# Swapping side chains on a minibinder for acylphosphatase

The target is a vertebrate acylphosphatase, a small enzyme that hydrolyzes acyl phosphates. The binding site centers on a loop with exposed backbone and a phenylalanine, flanked by positively charged side chains.

Target sequence: MLPKHYRSQRVCRSVCERVAACQAFRSTMSSEDLMSVDYEVYGRVQGVFFRKYTQAEGKRLGLVGWVQNTDAGTVQGQLQGPSSKVKEMQEWLQSTGSPQSKIMKAEFKNEKKIQSLDHSTFKIVRP

Starting design, a 65-residue minibinder: QFLPFSRRFQRRMLRYLRRIIRRLGRRRAYRYFRRYYRQNGGYDEYYDDVEDIFLFFLRYLRQLQ

The two are predicted to dock like this:
Amino acid sequence: MLPKHYRSQRVCRSVCERVAACQAFRSTMSSEDLMSVDYEVYGRVQGVFFRKYTQAEGKRLGLVGWVQNTDAGTVQGQLQGPSSKVKEMQEWLQSTGSPQSKIMKAEFKNEKKIQSLDHSTFKIVRP
Amino acid sequence: QFLPFSRRFQRRMLRYLRRIIRRLGRRRAYRYFRRYYRQNGGYDEYYDDVEDIFLFFLRYLRQLQ
């Protein structure tokens, strides 16, 4: 009659209750690390709406940060959020970008675990 | 076509951009380009992207030199 304990909305089984309580406590606190990373993207990445698509993808992934054109012809910025989503965004910056972009490389710096987000949204920084 | 604009619109924007660069130089051209874009049938959904539109046309003009 094991299944009856897993059907209880109030409780898993009595043994599982202790494990479930620990897991429920951990679930109410974020278990995935928040990461921060700085980036710079090289290639044909200006004049191809790269910043617009970067902002849209960052927002779609629930990330915060910023993106900006540089005088050197690159695109730079910062990403912050759950580690798995930061990694997805890094892959996007390396291989996808905007439809008309031609990415030569993406560089990442200052990759670190953070305790809280430094931004409230994903902004395009303009001159 | 790379941009979502008609060829006629693109030629008009290029002609204007070439004129203002010749008269005012590249550093001053963006603000005039932005104003002209907005006043001459530029699409509303791209008003926030006009810098990228400017840079696209500027790159094209460089290729003609």
């Amino acid at each position: 009659m094991l299944p009856k304990h897993y059907r209880s909305q109030r409780v898993c089984r009595s043994v599982c209750e202790r494990v479930a309580a620990c897991q429920a406590f951990r679930s109410t606190m974020s278990s995935e690390d928040l990461m921060s990373v700085d980036y710079e993207v090289y290639g044909r990445v200006q004049g191809v709406f790269f910043r617009k698509y970067t902002q849209a993808e960052g927002k779609r992934l629930g990330l915060v940060g910023w993106v900006q054109n540089t005088d050197a012809g690159t695109v730079q910025g910062q990403l912050q959020g759950p580690s798995s989503k930061v990694k997805e965004m890094q892959e996007w910056l390396q291989s996808t970008g905007s439809p008309q972009s031609k990415i030569m490389k993406a560089e990442f710096k200052n990759e670190k675990k953070i305790q809280s987000l430094d931004h409230s949204t994903f902004k395009i920084v303009r001159p | 076509q790379f941009l979502p604009f008609s060829r006629r619109f693109q030629r008009r924007m290029l002609r204007y951009l070439r004129r203002i660069i010749r008269r005012l130089g590249r550093r001053r051209a963006y603000r005039y380009f932005r104003r002209y874009y907005r006043q001459n049938g530029g699409y509303d959904e791209y008003y926030d992207d006009v810098e990228d539109i400017f840079l696209f046309f500027l790159r094209y003009l460089r290729q003609l030199q």

All structures and binding effects described here are inferred by computation, and none has been measured.

The target loop includes Gln46, Gly47, Val48 and Phe49, with Arg44, Arg51, Lys52 and Arg126 nearby. The binder lays its third helix against this loop, and its Asp52 hydrogen-bonds to the loop's backbone. Binder residues Leu3, Tyr46, Asp49 and Ile53 gather around target Phe49. Each variant is made from the best design so far, called the working design, and compared with it.

Variant 1. Glu51→Arg reverses a charge in the binder's third helix, where the glutamate forms a salt bridge with the target's Arg51 (the shared number is a coincidence). When this swap is introduced, the complex is predicted to be weaker. No reliable binding pose emerges, but placing one arginine opposite another probably turns attraction into repulsion. The binder keeps Glu51.

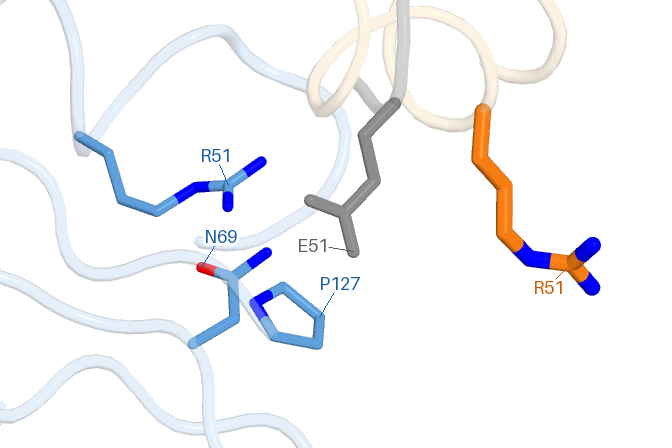
Glu51→Arg, with the old side chain in gray, the new one in orange, and target Arg51, Asn69 and Pro127 in blue. In every panel, a dashed line is a polar contact in that particular model; the discussion ignores those that don't recur across predictions.

Variant 2. Tyr30→Phe removes a hydroxyl from a residue in the binder's second helix that has no consistent contact with the target. Against the working design, predicted binding is stronger. The phenylalanine just grazes target Pro127. A less polar ring may suit that neighbor, though so faint a contact is a thin explanation. The swap is carried forward.

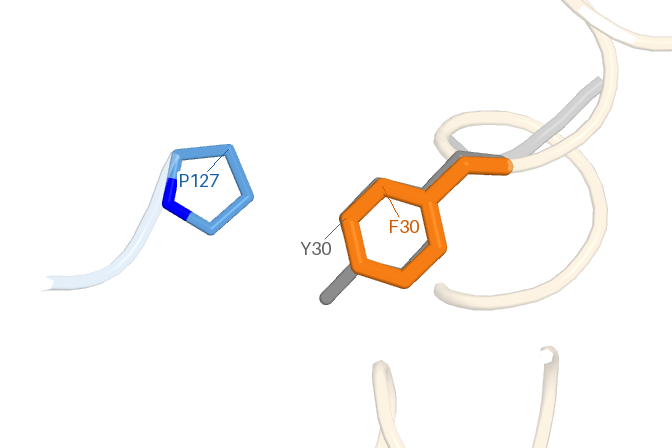
Tyr30→Phe, shown with target Pro127.

Variant 3. Glu51→Ala and Leu55→Ile both alter the third helix. In the working design, the glutamate pairs with target Arg51 and now also rests against Pro127, while the leucine lies on target Gly47. This variant's affinity is estimated to be far lower, and its placement on the target is uncertain. Alanine cannot form the salt bridge, and isoleucine, which branches close to the backbone, may fit the helix less well. Their effects cannot be separated, and both are dropped.

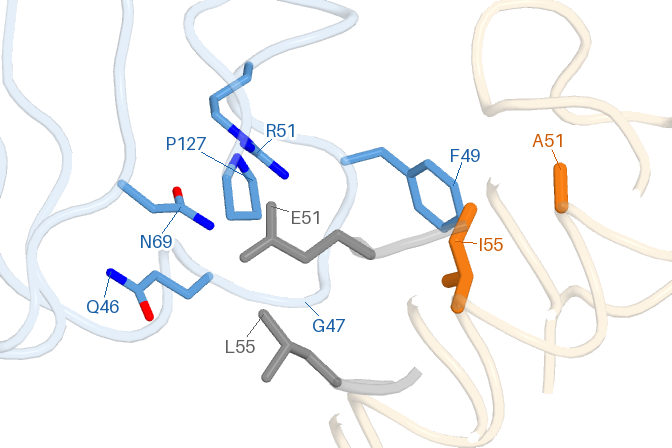
Glu51→Ala and Leu55→Ile, laid onto the earlier design's pose, with target residues including Gly47, Arg51 and Pro127.

Variant 4. Glu51→Asp keeps the negative charge but shortens the side chain that reaches target Arg51 and Pro127. With this swap, the modelled complex is weaker. The salt bridge survives, but the packing against Pro127 goes, and binder Asp52 loses its hydrogen bond to the backbone of target Phe49. Reach appears to matter along with charge, so glutamate stays.

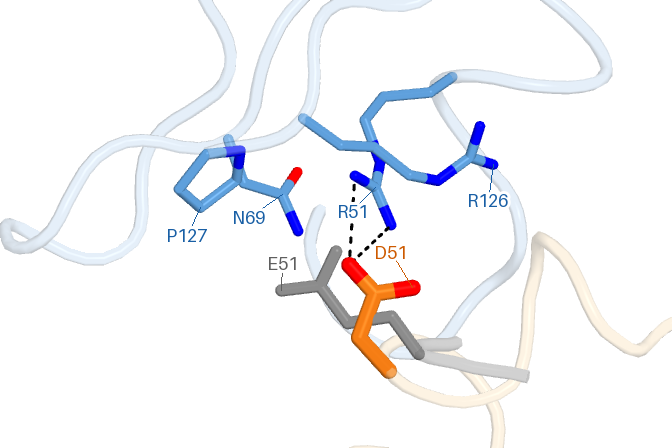
Glu51→Asp, with target Arg51, Asn69, Arg126 and Pro127.

Variant 5. Leu3→Phe puts an aromatic ring near the binder's N-terminus, where leucine sits against target Phe49. Compared with the working design, computed binding is weaker. The new ring still meets Phe49, but binder Glu51 loses its contact with target Pro127. The bulkier side chain may nudge the binder out of its fit, and leucine is retained.

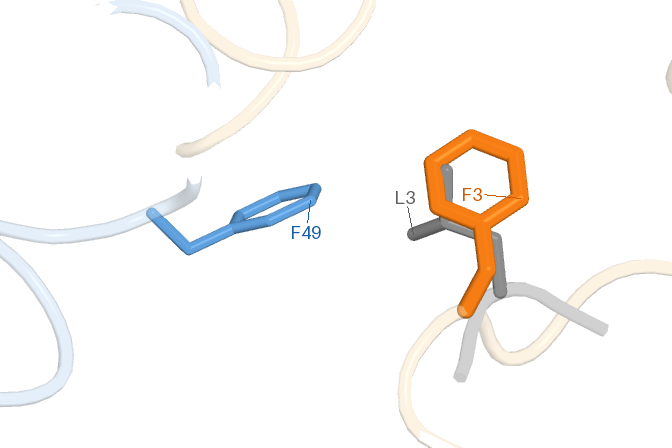
Leu3→Phe beside target Phe49.

Variant 6. Tyr32→Arg changes a second-helix residue with no lasting target contact, and Phe56→Tyr changes a third-helix residue that brushes target Gly47. Affinity is estimated to be higher than that of the working design. Arg32 likewise makes no lasting contact and Tyr56 still only brushes Gly47, but a salt bridge appears between binder Arg27 and target Asp71. The benefit may be indirect, and neither swap can claim it alone. Both are carried forward.

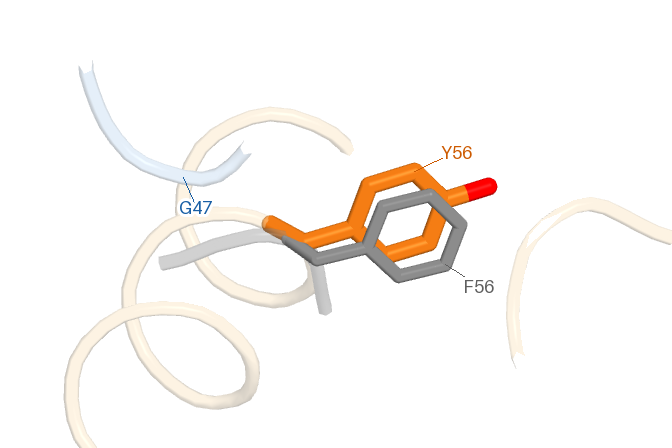
Phe56→Tyr, shown with target Gly47.

Variant 7. Gln63→Glu adds a negative charge near the end of the third helix, where glutamine has no steady partner on the target. Once it is introduced, the complex is predicted to be tighter. The glutamate forms a salt bridge with target Arg44. That arginine also lies near binder Arg59, so the acid plausibly offsets some repulsion between the two. Glu63 joins the working design.

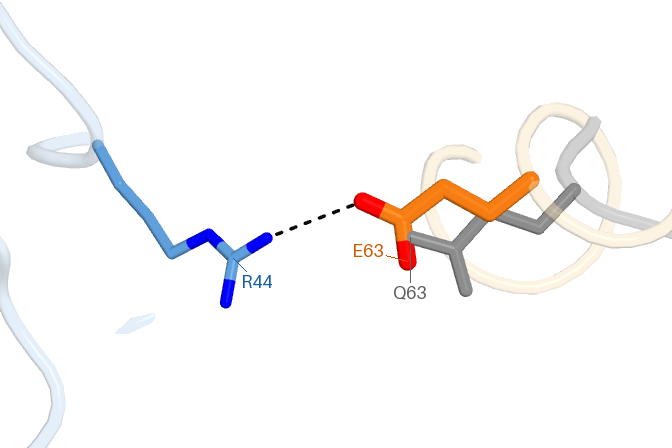
Gln63→Glu, shown with target Arg44.

Variant 8. Leu24→Tyr and Gly25→Pro change neighboring residues in a binder loop, neither in regular contact with the target. Set against the working design, the pair gives stronger predicted binding. The new residues do not engage the target either, so contacts do not explain the gain. Proline may stiffen the loop, but its effect cannot be told apart from the tyrosine's. Both swaps are kept.

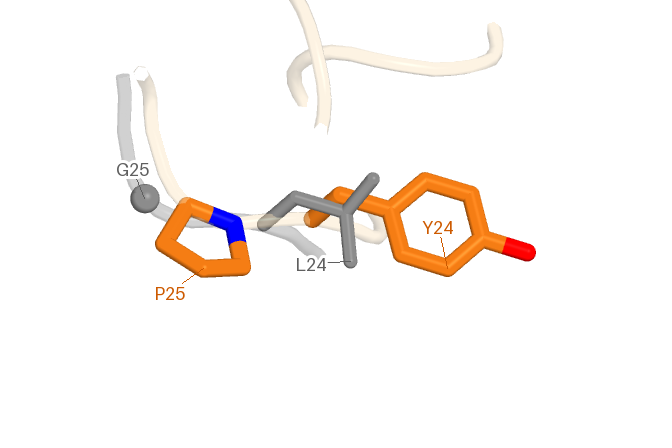
Leu24→Tyr and Gly25→Pro, with no target residue close enough to draw.

Variant 9. Tyr24→Pro replaces the new loop tyrosine, which has no target partner, and Asp48→Gly removes the side chain from a binder residue that makes a backbone hydrogen bond with target Arg126. Estimated affinity is far lower than the working design's. Gly48 keeps that bond, Pro24 stays off the target, and binder Ile53 regains a contact with target Phe49. However, binder Glu51 leaves target Pro127, and binder Asp52 loses its packing against Gly47 and its hydrogen bond to the Val48 backbone in the target loop. A flexible glycine or back-to-back prolines could disturb how the third helix sits. Neither swap is kept.

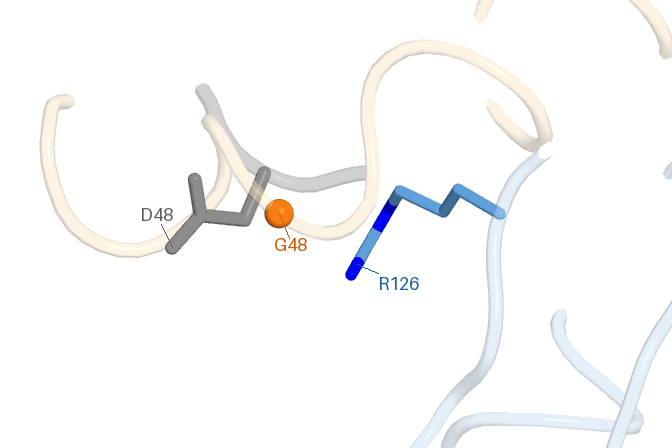
Asp48→Gly, shown with target Arg126.

Variant 10. Asp49→Tyr replaces a binder loop residue that touches target Phe49 and forms a salt bridge with target Lys52. With tyrosine in place, the complex is expected to be weaker. The ring lies against both target residues, but the salt bridge is gone, as is binder Glu51's contact with target Pro127. Extra packing apparently does not repay the lost charge pair, and aspartate stays.

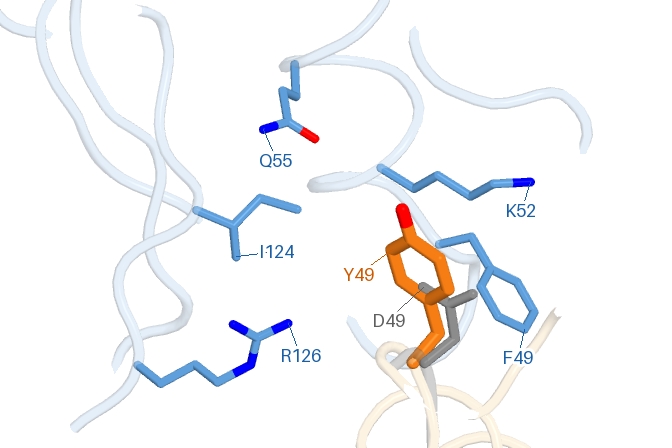
Asp49→Tyr, with target Phe49, Lys52, Gln55, Ile124 and Arg126.

Variant 11. Phe9→Met trades a ring for a flexible chain in the binder's first helix, at a position with no stable target contact. Relative to the working design, modelled binding is weaker. Methionine makes no such contact either. Binder Asp48 exchanges its backbone hydrogen bond with target Arg126 for a salt bridge, and binder Ile53 meets target Phe49. Phe9 may support the binder's own fold and so shape the interface indirectly. It is retained.

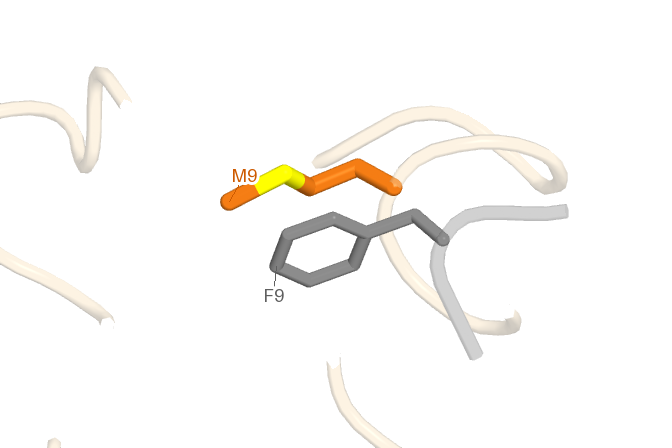
Phe9→Met, with no target residue near enough to show.

Variant 12. Glu51→Tyr puts a large neutral ring where the glutamate contacts target Arg51 and Pro127. This variant's affinity is estimated to be far lower than that of the working design. No dependable pose is found, as with the other variants lacking an acid here, which suggests that the salt bridge helps anchor the binder. The swap is discarded.

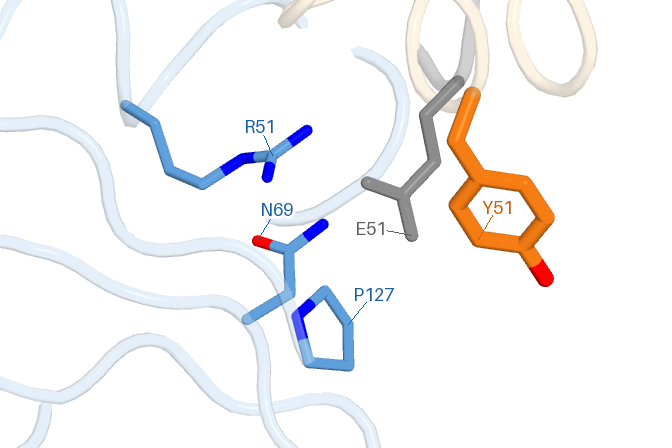
Glu51→Tyr, with target Arg51, Asn69 and Pro127.

Variant 13. Phe9→Met is paired with Glu45→Asp. The phenylalanine lies off the interface, while the glutamate, in a binder loop, lightly touches target Lys52. When both are introduced, the predicted complex is weaker. Neither new residue holds a target contact. Binder Asp48 moves its backbone hydrogen bond from target Arg126 to Arg51, with which it also forms a salt bridge. Binder Tyr47 settles against Arg126, and binder Glu51 leaves target Pro127. Phe9→Met is unfavorable by itself, so the role of Asp45 is unclear. Both are dropped.

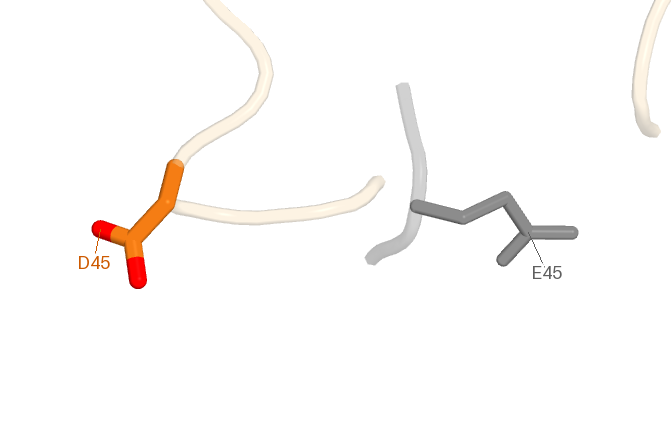
Glu45→Asp, with the old binder laid onto the new pose and no target residue close enough to draw.

Variant 14. Met13→Leu in the first helix comes with Arg62→Glu in the third, and neither original residue has a persistent target contact. Versus the working design, computed binding is weaker. The replacements also stay off the target, and the only new contact is between binder Ile53 and target Phe49, which does not explain the decline. The working design is unchanged.

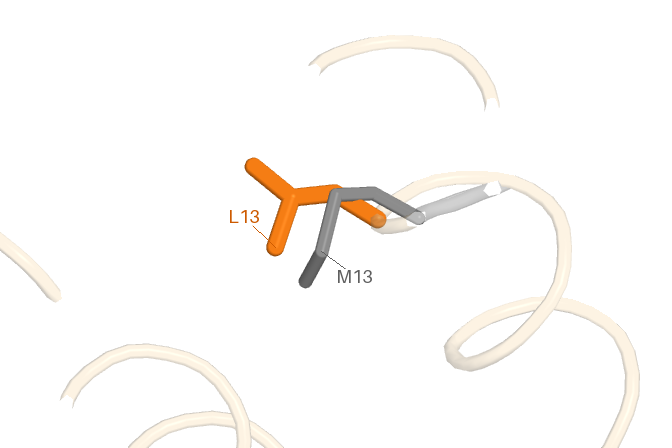
Met13→Leu, with no target residue within drawing distance.

Variant 15. Phe9→Met is combined with Tyr43→Asp in a binder loop, replacing two aromatic residues that lack steady target contacts. Affinity is estimated to be lower than the working design's. Neither replacement engages the target, yet the binder shifts position. Its Tyr47 meets target Arg126, and its Asp48 touches target Ile124 while trading the backbone hydrogen bond with Arg126 for a salt bridge. Binder Glu51 parts from target Pro127. Altered packing within the binder could be responsible, and neither swap is adopted.

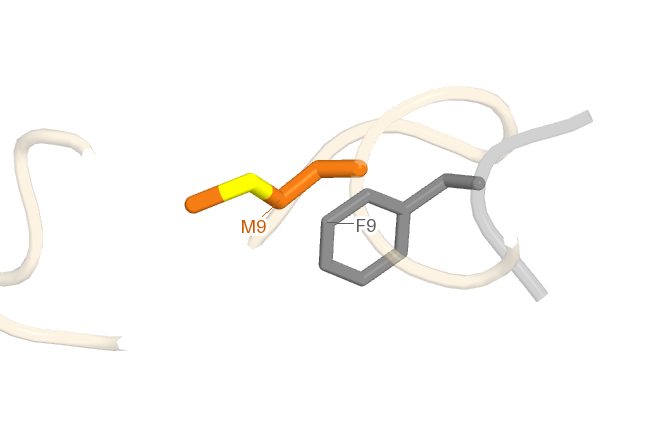
Phe9→Met in this variant, with no target residue close enough to appear.

Variant 16. Phe5→Ile, in the binder's opening loop, accompanies Arg62→Glu. Neither old residue makes regular contact with the target. With these swaps, the complex is modelled as weaker. The new side chains find no target partner, though binder Tyr47, Asp48 and Ile53 gain packing against target Arg126, Ile124 and Phe49, respectively. Binder Asp48 loses its backbone hydrogen bond with target Arg126, and binder Glu51 comes away from target Pro127. These losses may outweigh the added packing. Both swaps are set aside.

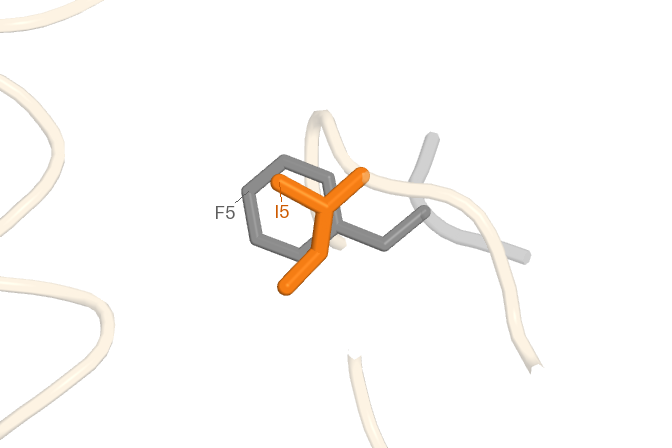
Phe5→Ile, with the old binder laid onto the new pose and no target residue near enough to show.

Variant 17. Phe9→Met and Arg62→Glu now come together, both at binder positions without stable target contacts. Against the working design, predicted binding is far weaker. The new residues remain off the interface and binder Ile53 meets target Phe49, but binder Asp48 loses its backbone bond with target Arg126 and binder Glu51 its contact with target Pro127. The drop exceeds that for Phe9→Met alone, suggesting that Arg62→Glu adds a cost here, perhaps by placing another acid beside binder Glu63. Neither is kept.

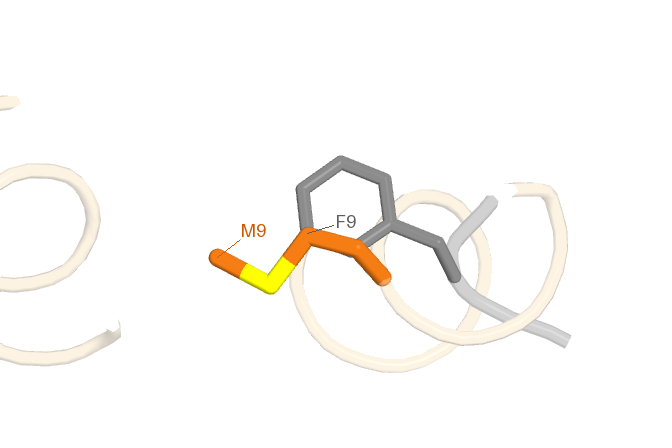
Phe9→Met in this pairing, with no target residue close enough to draw.

The best design overall is variant 8, which carries Leu24→Tyr, Gly25→Pro, Tyr30→Phe, Tyr32→Arg, Phe56→Tyr and Gln63→Glu. It is predicted to bind far better than the starting design, and its interface is modelled with confidence.

Final design: QFLPFSRRFQRRMLRYLRRIIRRYPRRRAFRRFRRYYRQNGGYDEYYDDVEDIFLYFLRYLRELQ

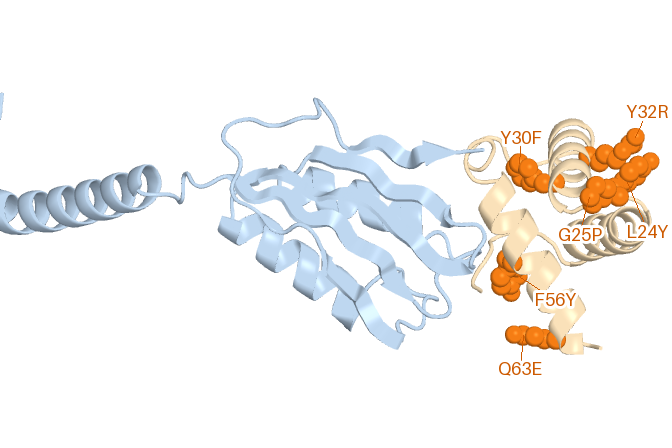
The whole final complex, with the target in pale blue, the binder in pale orange, and side chains that differ from the start as orange spheres.

For this target, the predictions favor acidic side chains placed to meet its positive charges. Binder Asp49 pairs with target Lys52, binder Glu51 and Asp52 with target Arg51, and binder Glu63 with target Arg44. At binder position 51, glutamate is favored even over aspartate, probably because it also reaches target Pro127. The target's exposed backbone takes polar partners: binder Asp52 hydrogen-bonds to it at Gly47, Val48 and Phe49, and binder Arg59 at Gln46. Binder Asp48 adds a backbone hydrogen bond with target Arg126. Around target Phe49, the favored design supplies nonpolar surface from its Phe2, Leu3 and Tyr46, with leucine preferred to phenylalanine at position 3.

The predictions argue against removing or reversing the charge at binder position 51, or trading binder Asp49 for tyrosine. They also favor keeping binder Phe9 and, less certainly, Arg62 and Asp48. Swaps away from the interface can move predicted affinity in either direction, so each is worth checking for whether binder Asp48, Glu51 and Asp52 keep their contacts with the target.